Tuning a nanobody against a Uma2 family endonuclease

The starting design is a 114-residue nanobody that sits with all three of its binding loops, the CDRs, against a patch of loops and short helical stretches on a Uma2 family endonuclease from Pseudomonadota. Every structure and effect described here comes from computational prediction rather than measurement.

The target sequence: MSTSALLEPSATPALAVQPTIPTRHRWSVSEFQRMGETGFFDPESRLELIEGELFEMAPIGTFHASIVDILNRQFGRALEDSALVRIQNPIVLGGHTEPQPDLTLLRVRSYFEEHPHAEDVLLLVEVSDSTVQYDREIKLPLYARHAIPEVWLVIVPQRCIEVYRIPQPEYGDYQTRLHAREGVLAPVLLPRVEIRLDELFIY

The starting nanobody: QVQLVESGGGLVQAEGSLRLSCLVSGDNFRLYTKGWYRQAPGKQREFVARIYVNGDTDYADSVRGRFTISKDNSKKTLYLQMGSLQPEDTAVYYCRLAYAIEYWGQGTQVTVSS

This is the structural model for those sequences.
């Protein structure tokens, strides 16, 4: 029998917390979706829910949009029926995160009833022009913590793709990091789906 | 190859409790989204509860507040604690893991008598 009942760090500090100090509300995905469905948000706002906090995304520039267009065309030709392409539409990562990746390749199923979850993602692509640091420091660890199998960060100013594979959710990182500037790149889970980088980086 | 073995089902009286277990063989237990589904005779399989890689949980409205999903990474085991059971909870309960590909167990029968 333990005799140190007066000093239980995990239980006693929680009971002694000062209840008059406000705490930040951590928005759930269901709350976020309900607010969107009822028209609460400005329809022109581009919002993401990240670990319970709302982020407003900057407008999309012409290089960013063009890269997404080219990727969509190349994936559309290569995929046939092996996966679905989602462009700038939400995915759900746990109960408190709903980002809008620039492009995802998803396992084939119906998504009429709910947005895709992490388990549905075969590849996630973010196109980074002015947001490279945010994507590396915030988005990438987020995706790793939710076990997204493979992430491509397309670094527009550097004309390369940073490829992240083998997520380590406990550390918020990926075991493998590659740089791709030339030649052909394919996702590990879709090895026949090839992207030609000389047709992507045409600027 | 991943194999899933459910256990803990059985016959219980209304308002009773059961705890289901799903033992997972193979690597990558930590990477799966894990869940429980159920299928009553003549009905479609329906979602019961889910636990995400980060530990967040989600429940069907019909079981919220009565069922608790949990996991033990070291034992590679997924659990479903079922309380306040009603005859409507009678079904075969299936363990599910998903990480780009989904795996299902063979199911365990839960029968709640009135």
């Amino acid at each position: 029998m333990s005799t140190s009942a007066l000093l239980e760090p995990s239980a006693t500090p929680a009971l002694a917390v000062q209840p008059t100090i406000p705490t930040r509300h951590r928005w759930s995905v269901s709350e976020f979706q309900r607010m969107g469905e009822t028209g609460f948000f400005d329809p022109e706002s581009r919002l993401e829910l990240i670990e319970g906090e709302l982020f407003e995304m900057a407008p999309i520039g012409t290089f960013h949009a063009s890269i997404v267009d080219i990727l969509n065309r190349q994936f559309g030709r290569a995929l046939e029926d092996s996966a679905l392409v989602r462009i700038q539409n939400p995915i759900v990562l746990g109960g408190h995160t709903e980002p809008q990746p620039d492009l995802t390749l998803l396992r084939v199923r119906s998504y009429f009833e709910e947005h895709p979850h992490a388990e549905d993602v075969l590849l996630l692509v973010e196109v980074s022009d002015s947001t490279v640091q945010y994507d590396r420091e915030i988005k990438l660890p987020l995706y790793a913590r939710h076990a997204i199998p493979e992430v491509w960060l397309v670094i527009v100013p550097q004309r390369c793709i940073e490829v992240y594979r083998i997520p380590q959710p406990e550390y918020g990182d990926y075991q493998t990091r590659l740089h791709a500037r030339e030649g052909v790149l394919a996702p590990v889970l879709l090895p026949r789906v090839e992207i030609r980088l000389d047709e992507l980086f045409i600027y | 190859q991943v194999q899933l073995v459910e256990s803990g089902g059985g016959l219980v009286q209304a308002e009773g409790s059961l705890r289901l277990s799903c033992l997972v063989s193979g690597d990558n237990f930590r990477l799966y989204t894990k869940g429980w589904y159920r299928q009553a005779p003549g009905k479609q399989r329906e979602f019961v509860a889910r636990i995400y890689v980060n530990g967040d949980t989600d429940y069907a409205d019909s079981v919220r507040g009565r069922f608790t999903i949990s996991k033990d990474n070291s034992k590679k085991t997924l659990y479903l604690q079922m309380g306040s059971l009603q005859p409507e909870d009678t079904a075969v309960y299936y363990c599910r893991l998903a990480y780009a590909i989904e795996y299902w167990g063979q199911g365990t029968q839960v029968t709640v008598s009135s």

Residues are numbered sequentially along each chain, not by an antibody scheme. In CDR1, Arg30 forms a salt bridge with target Glu170, while Leu31 and Thr33 rest on target Pro169 and Glu119. CDR2 covers the target's Gly94 to His96 loop, along with His117 and His146. In CDR3, Tyr99 lies against target Ala147 and Pro149, and Arg96 and Glu102 pair with target Glu119 and Arg107, respectively. Each round mutates the best design so far, called the reference, and is judged against it.

Here's what Ala100Val does to this binder in round 1: it raises predicted affinity. This CDR3 position keeps its backbone hydrogen bond to target Glu119, and the branched side chain now reaches target Leu122. Binder Tyr99 also gains a hydrogen bond to the backbone of target Ala147, while binder Arg50 loses one to target His117. The added hydrophobic contact plausibly helps, and Val100 is carried forward.

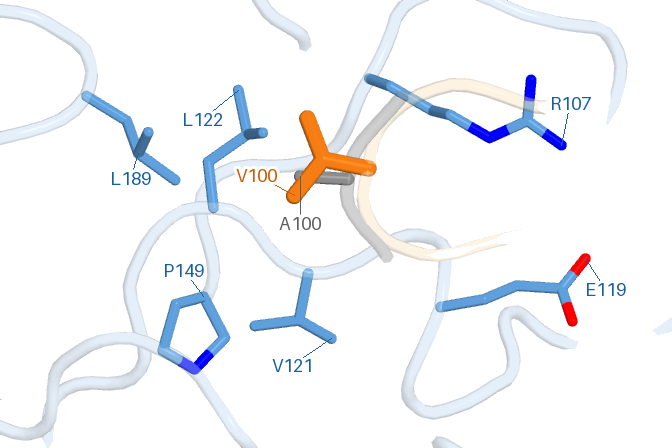
Ala100Val, with the old side chain in gray, the new one in orange, and target residues including Glu119, Leu122 and Leu189 in blue. These views use one predicted model apiece and draw its polar contacts as dashes; some don't hold up in repeat predictions, and the text doesn't count them.

In round 2, the modelled outcome of Tyr52Arg + Tyr99Gly is a greatly destabilized complex. In the reference, Tyr52 lies against target Gly94 and His117, and Tyr99 against target Ala147 and Pro149. The variant cannot be placed reliably on the target. Losing both rings may remove too much packing, but their separate effects are unknown.

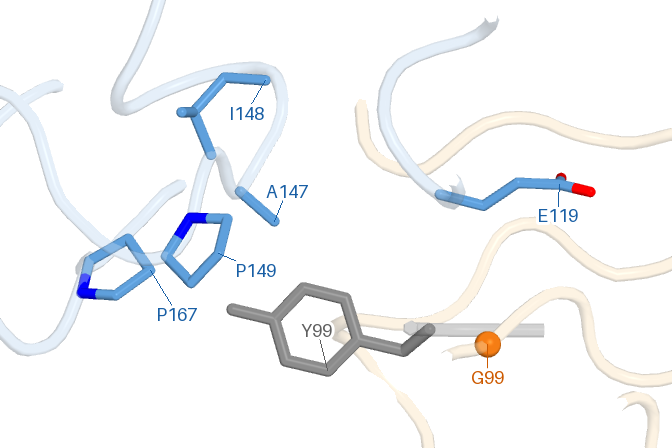
Tyr99Gly, laid onto the earlier design's pose near target Ala147, Pro149 and Pro167.

Relative to the reference, round 3's Asn54Arg makes the nanobody a far poorer predicted binder. Asn54 in CDR2 touches target His146. Arginine keeps that contact and adds a salt bridge to target Glu51, but it also presses against the positively charged target Arg145. Elsewhere, binder Val100 reaches target Leu189, and binder Asp56 loses its hydrogen bond to target His96. Repulsion and the lost bond may outweigh the gains.

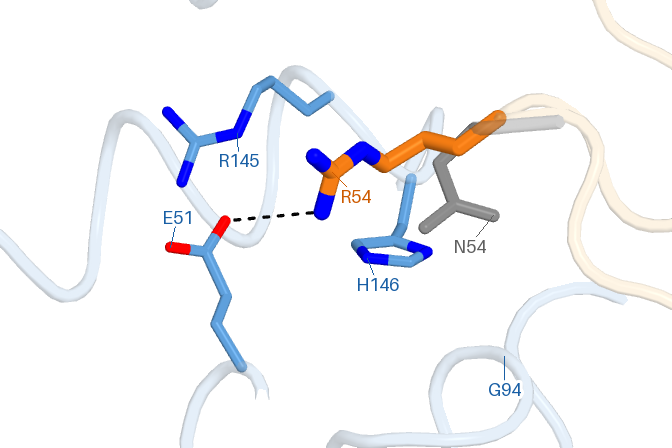
Asn54Arg with target Glu51, Arg145 and His146.

Under Val53Phe + Tyr99Phe in round 4, predicted binding is much worse. Val53 normally sits against target Ala147 and Pro169, and Tyr99 hydrogen bonds to the backbone of that same alanine. No dependable pose emerges for the variant. Crowding at position 53 and the missing hydroxyl at 99 are both possible causes.

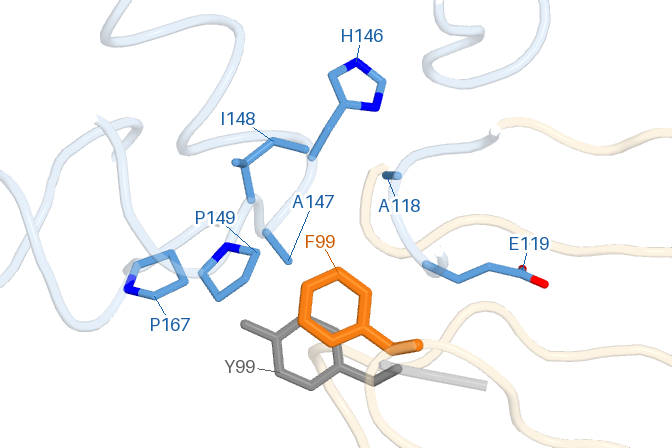
Tyr99Phe, laid onto the earlier design's pose near target Ala147 and Pro149.

There is reason to expect that Tyr99Trp, in round 5, makes binding stronger. Tryptophan preserves the hydrogen bond to the backbone of target Ala147, and its packing shifts from target Ala147 and Pro149 to Pro149 and Pro167. Binder Val100 also picks up target Leu189. The indole seems well suited here, offering a hydrogen bond donor and a broad face for the prolines. Trp99 joins the reference.

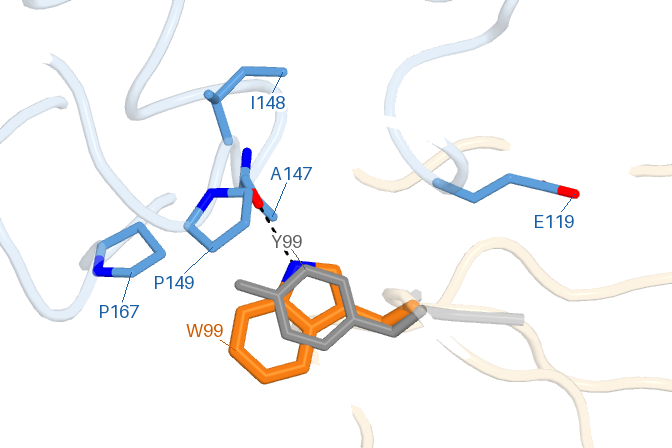
Tyr99Trp with target Ala147, Pro149 and Pro167.

Here's what Leu31Ile + Glu102Asp does in round 6: it raises computed affinity. Ile31 keeps leucine's contact with target Ala147 but lets go of Pro169. Glu102 only grazes target Arg107 in the reference, whereas the shorter Asp102 forms a salt bridge with it. Binder Thr33 gains packing and a hydrogen bond with target Glu119, and binder Arg30 loses its bridge to target Glu170. Neither mutation can be credited alone, and both are kept.

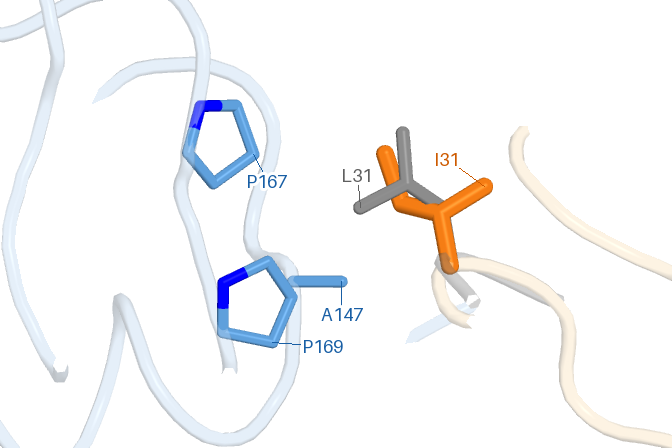
Leu31Ile with target Ala147, Pro167 and Pro169.

The predicted outcome of Thr33Arg in round 7 is a much less stable complex. Threonine fits against target Glu119 and hydrogen bonds to it. Arginine forms a salt bridge there instead and adds packing and a hydrogen bond with target His117, while the backbone of binder Val100 bonds to target Arg107. These contacts look favorable and don't explain the drop.

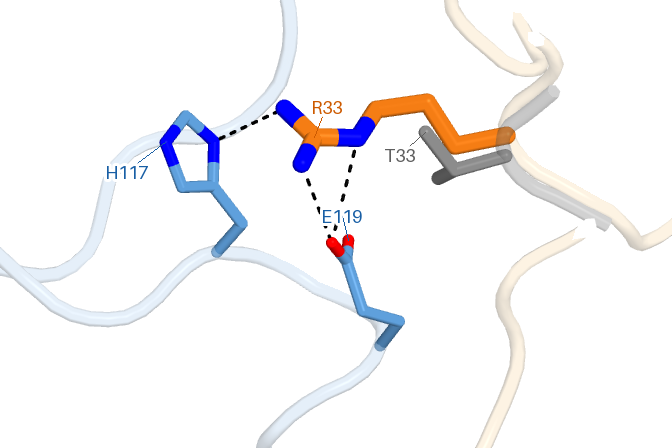
Thr33Arg with target His117 and Glu119.

Compared with the reference, Asp102Gly in round 8 is predicted to make a far poorer binder. Glycine removes the carboxylate that pairs with target Arg107, and the variant has no trustworthy placement on the target. That suggests the salt bridge is an anchor, although extra flexibility in CDR3 could also contribute.

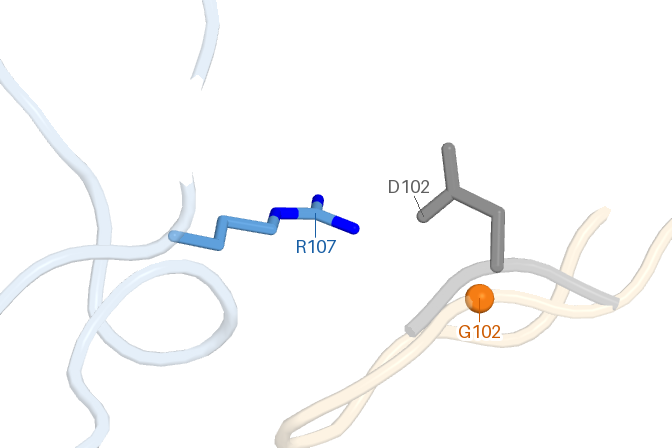
Asp102Gly, laid onto the earlier design's pose near target Arg107.

Under round 9's Asp56Glu + Ile101Val, modelled binding is essentially unaffected. Like aspartate, Glu56 hydrogen bonds to target His96 and the backbone of Gly95. It trades packing against target Gly94 and Gly95 for His96, and adds a salt bridge to target Arg26. Binder position 101 only brushes target Arg107 with either side chain. Both acids appear workable at 56, and the reference stays as it is.

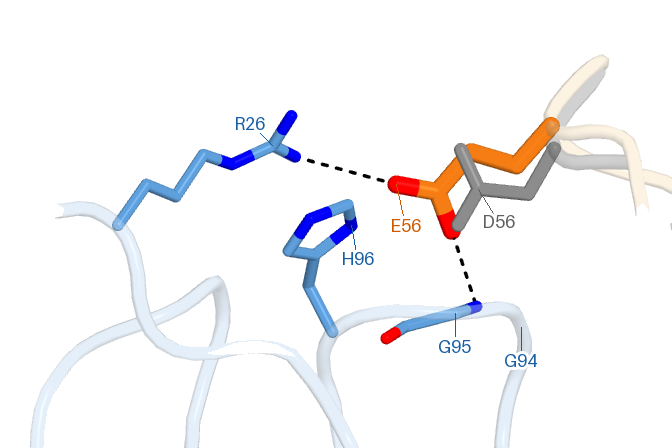
Asp56Glu with target Arg26, Gly95 and His96.

In round 10, there is reason to expect that Tyr52Phe + Asp102Asn makes binding much weaker. Phe52 still lies against target Gly94 and His117 but lacks tyrosine's hydrogen bond to the histidine. Neutral Asn102 gives up the salt bridge to target Arg107, and binder Thr33 and Val100 both lose their hydrogen bonds to target Glu119. Given round 8, the missing charge is a reasonable suspect, though this pair doesn't isolate it.

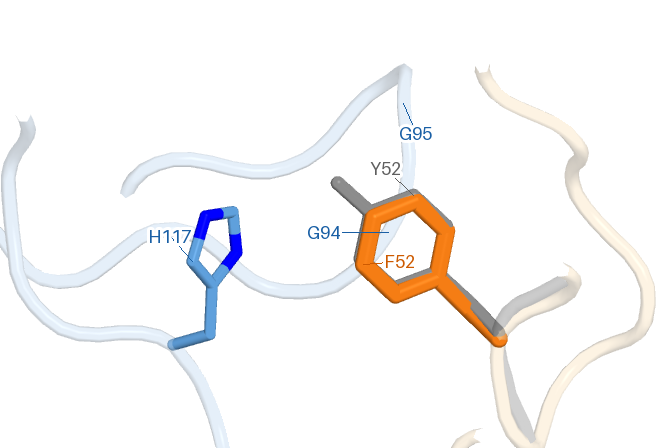
Tyr52Phe with target Gly94, Gly95 and His117.

Here's what Arg30Asn does in round 11: it leaves predicted affinity about the same. By now Arg30 has only a glancing contact with target Glu170, and the same goes for asparagine. The position seems to contribute little, and the reference keeps its arginine.

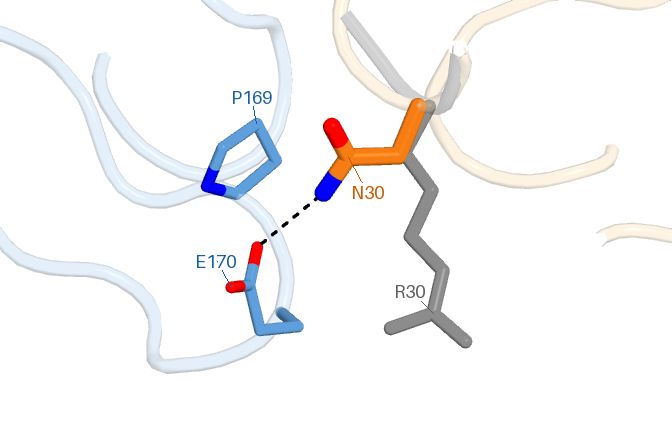
Arg30Asn with target Pro169 and Glu170.

The computed outcome of Asp56Thr in round 12 is a sharply destabilized complex. Aspartate nestles against target Gly94 and Gly95 and hydrogen bonds to the Gly95 backbone and His96. Threonine hardly reaches the glycines and makes neither bond. Together with round 9, this suggests that the target loop favors a carboxylate with enough reach.

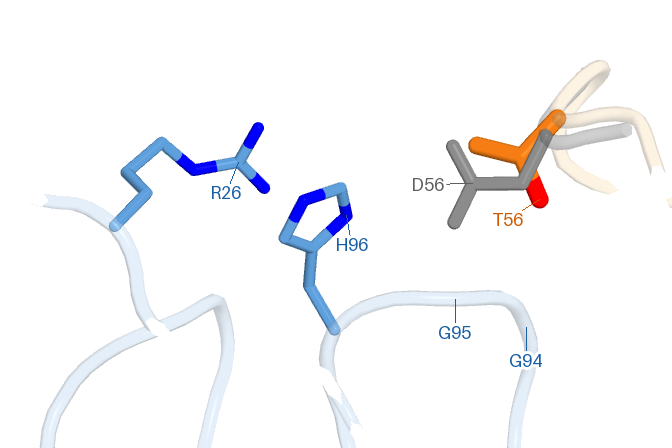
Asp56Thr with target Gly94, Gly95 and His96.

Relative to the reference, Arg30Asn + Tyr52Trp in round 13 makes a better predicted binder. Asn30 has no lasting contact with the target. Trp52 gives up tyrosine's hydrogen bond to target His117 but spreads across target Val92 and Leu93 as well as Gly94 and His117. The backbone of binder Val100 also gains a hydrogen bond to target Arg107. Since Arg30Asn alone changes little, the larger ring probably supplies the gain. Both mutations are carried forward.

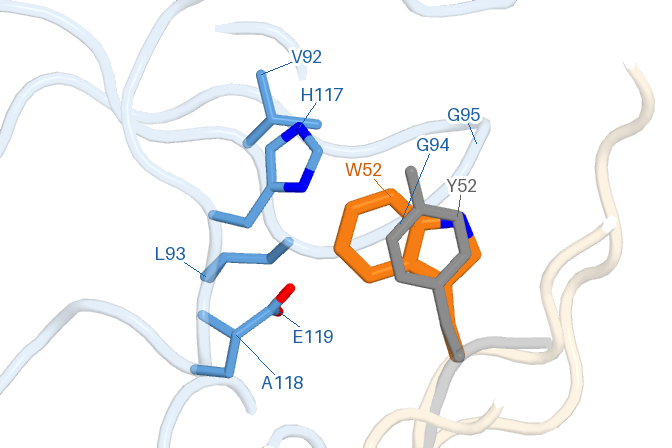
Tyr52Trp with target Val92, Leu93, Gly94 and His117.

Under Arg96Tyr in round 14, binding is predicted to be worse. Binder Arg96 sits near the like charge of target Arg107, but it also forms a salt bridge with target Glu119. Tyrosine makes no consistent contact, and binder Trp52 slips off target Val92 and Leu93, although binder Arg50 gains a bridge to target Glu114. The pairing with Glu119 appears to be worth the nearby repulsion.

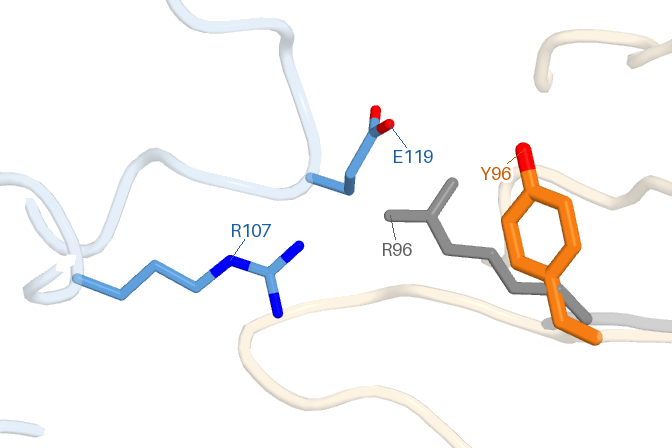
Arg96Tyr with target Arg107 and Glu119.

There is reason to expect that Thr33Tyr, in round 15, makes binding weaker. Tyrosine still touches target Glu119 but loses threonine's hydrogen bond to it. Taken with Thr33Arg, this suggests that a small polar side chain fits here better than a large one.

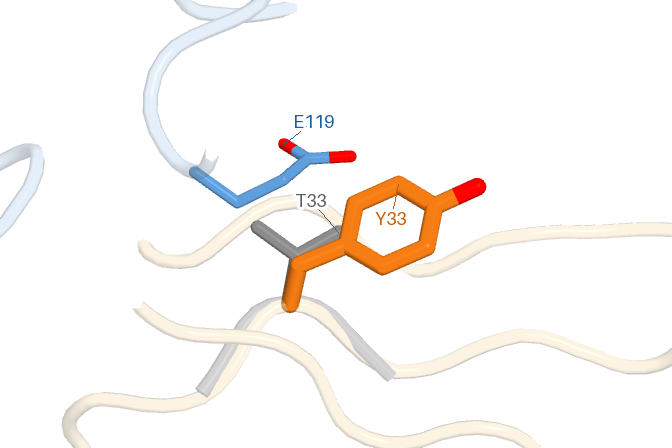
Thr33Tyr with target Glu119.

The best design overall is the one from round 13, carrying Arg30Asn + Leu31Ile + Tyr52Trp + Tyr99Trp + Ala100Val + Glu102Asp. It is predicted to bind far better than the starting nanobody, and its interface is modelled with confidence.

The final sequence: QVQLVESGGGLVQAEGSLRLSCLVSGDNFNIYTKGWYRQAPGKQREFVARIWVNGDTDYADSVRGRFTISKDNSKKTLYLQMGSLQPEDTAVYYCRLAWVIDYWGQGTQVTVSS

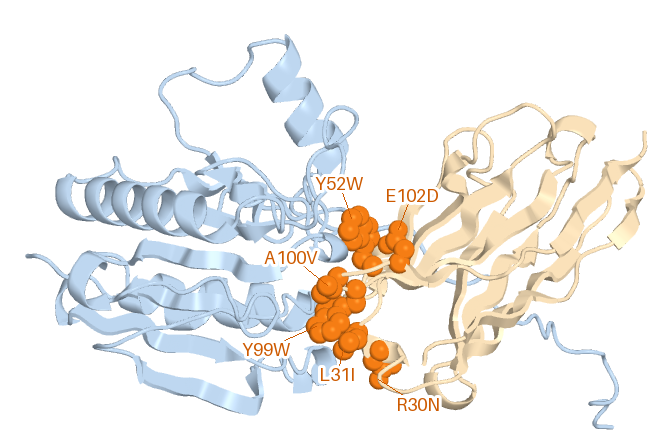
The whole final complex, with the target in pale blue, the binder in pale orange, and the side chains that differ from the start as orange spheres.

Against this target, the predictions favor broad aromatic rings at binder positions 52 and 99: one tryptophan over target Val92 to Gly94 and His117, and another against target Pro149 and Pro167, hydrogen bonded to the Ala147 backbone. They also favor a compact hydrophobic residue at binder position 100, where valine reaches target Leu122 and Leu189.

Around that packing, the preferred polar anchors on the binder are an acid at 56 for target Gly95 and His96, aspartate at 102 for target Arg107, and Thr33, Arg96 and the backbone of residue 100 gathered around target Glu119. Binder position 30 seems to matter little. The predictions argue against removing either acid or swapping Arg96 for tyrosine, against bulky residues at 33, and against arginine at 54 beside target Arg145, even though it brings a new salt bridge.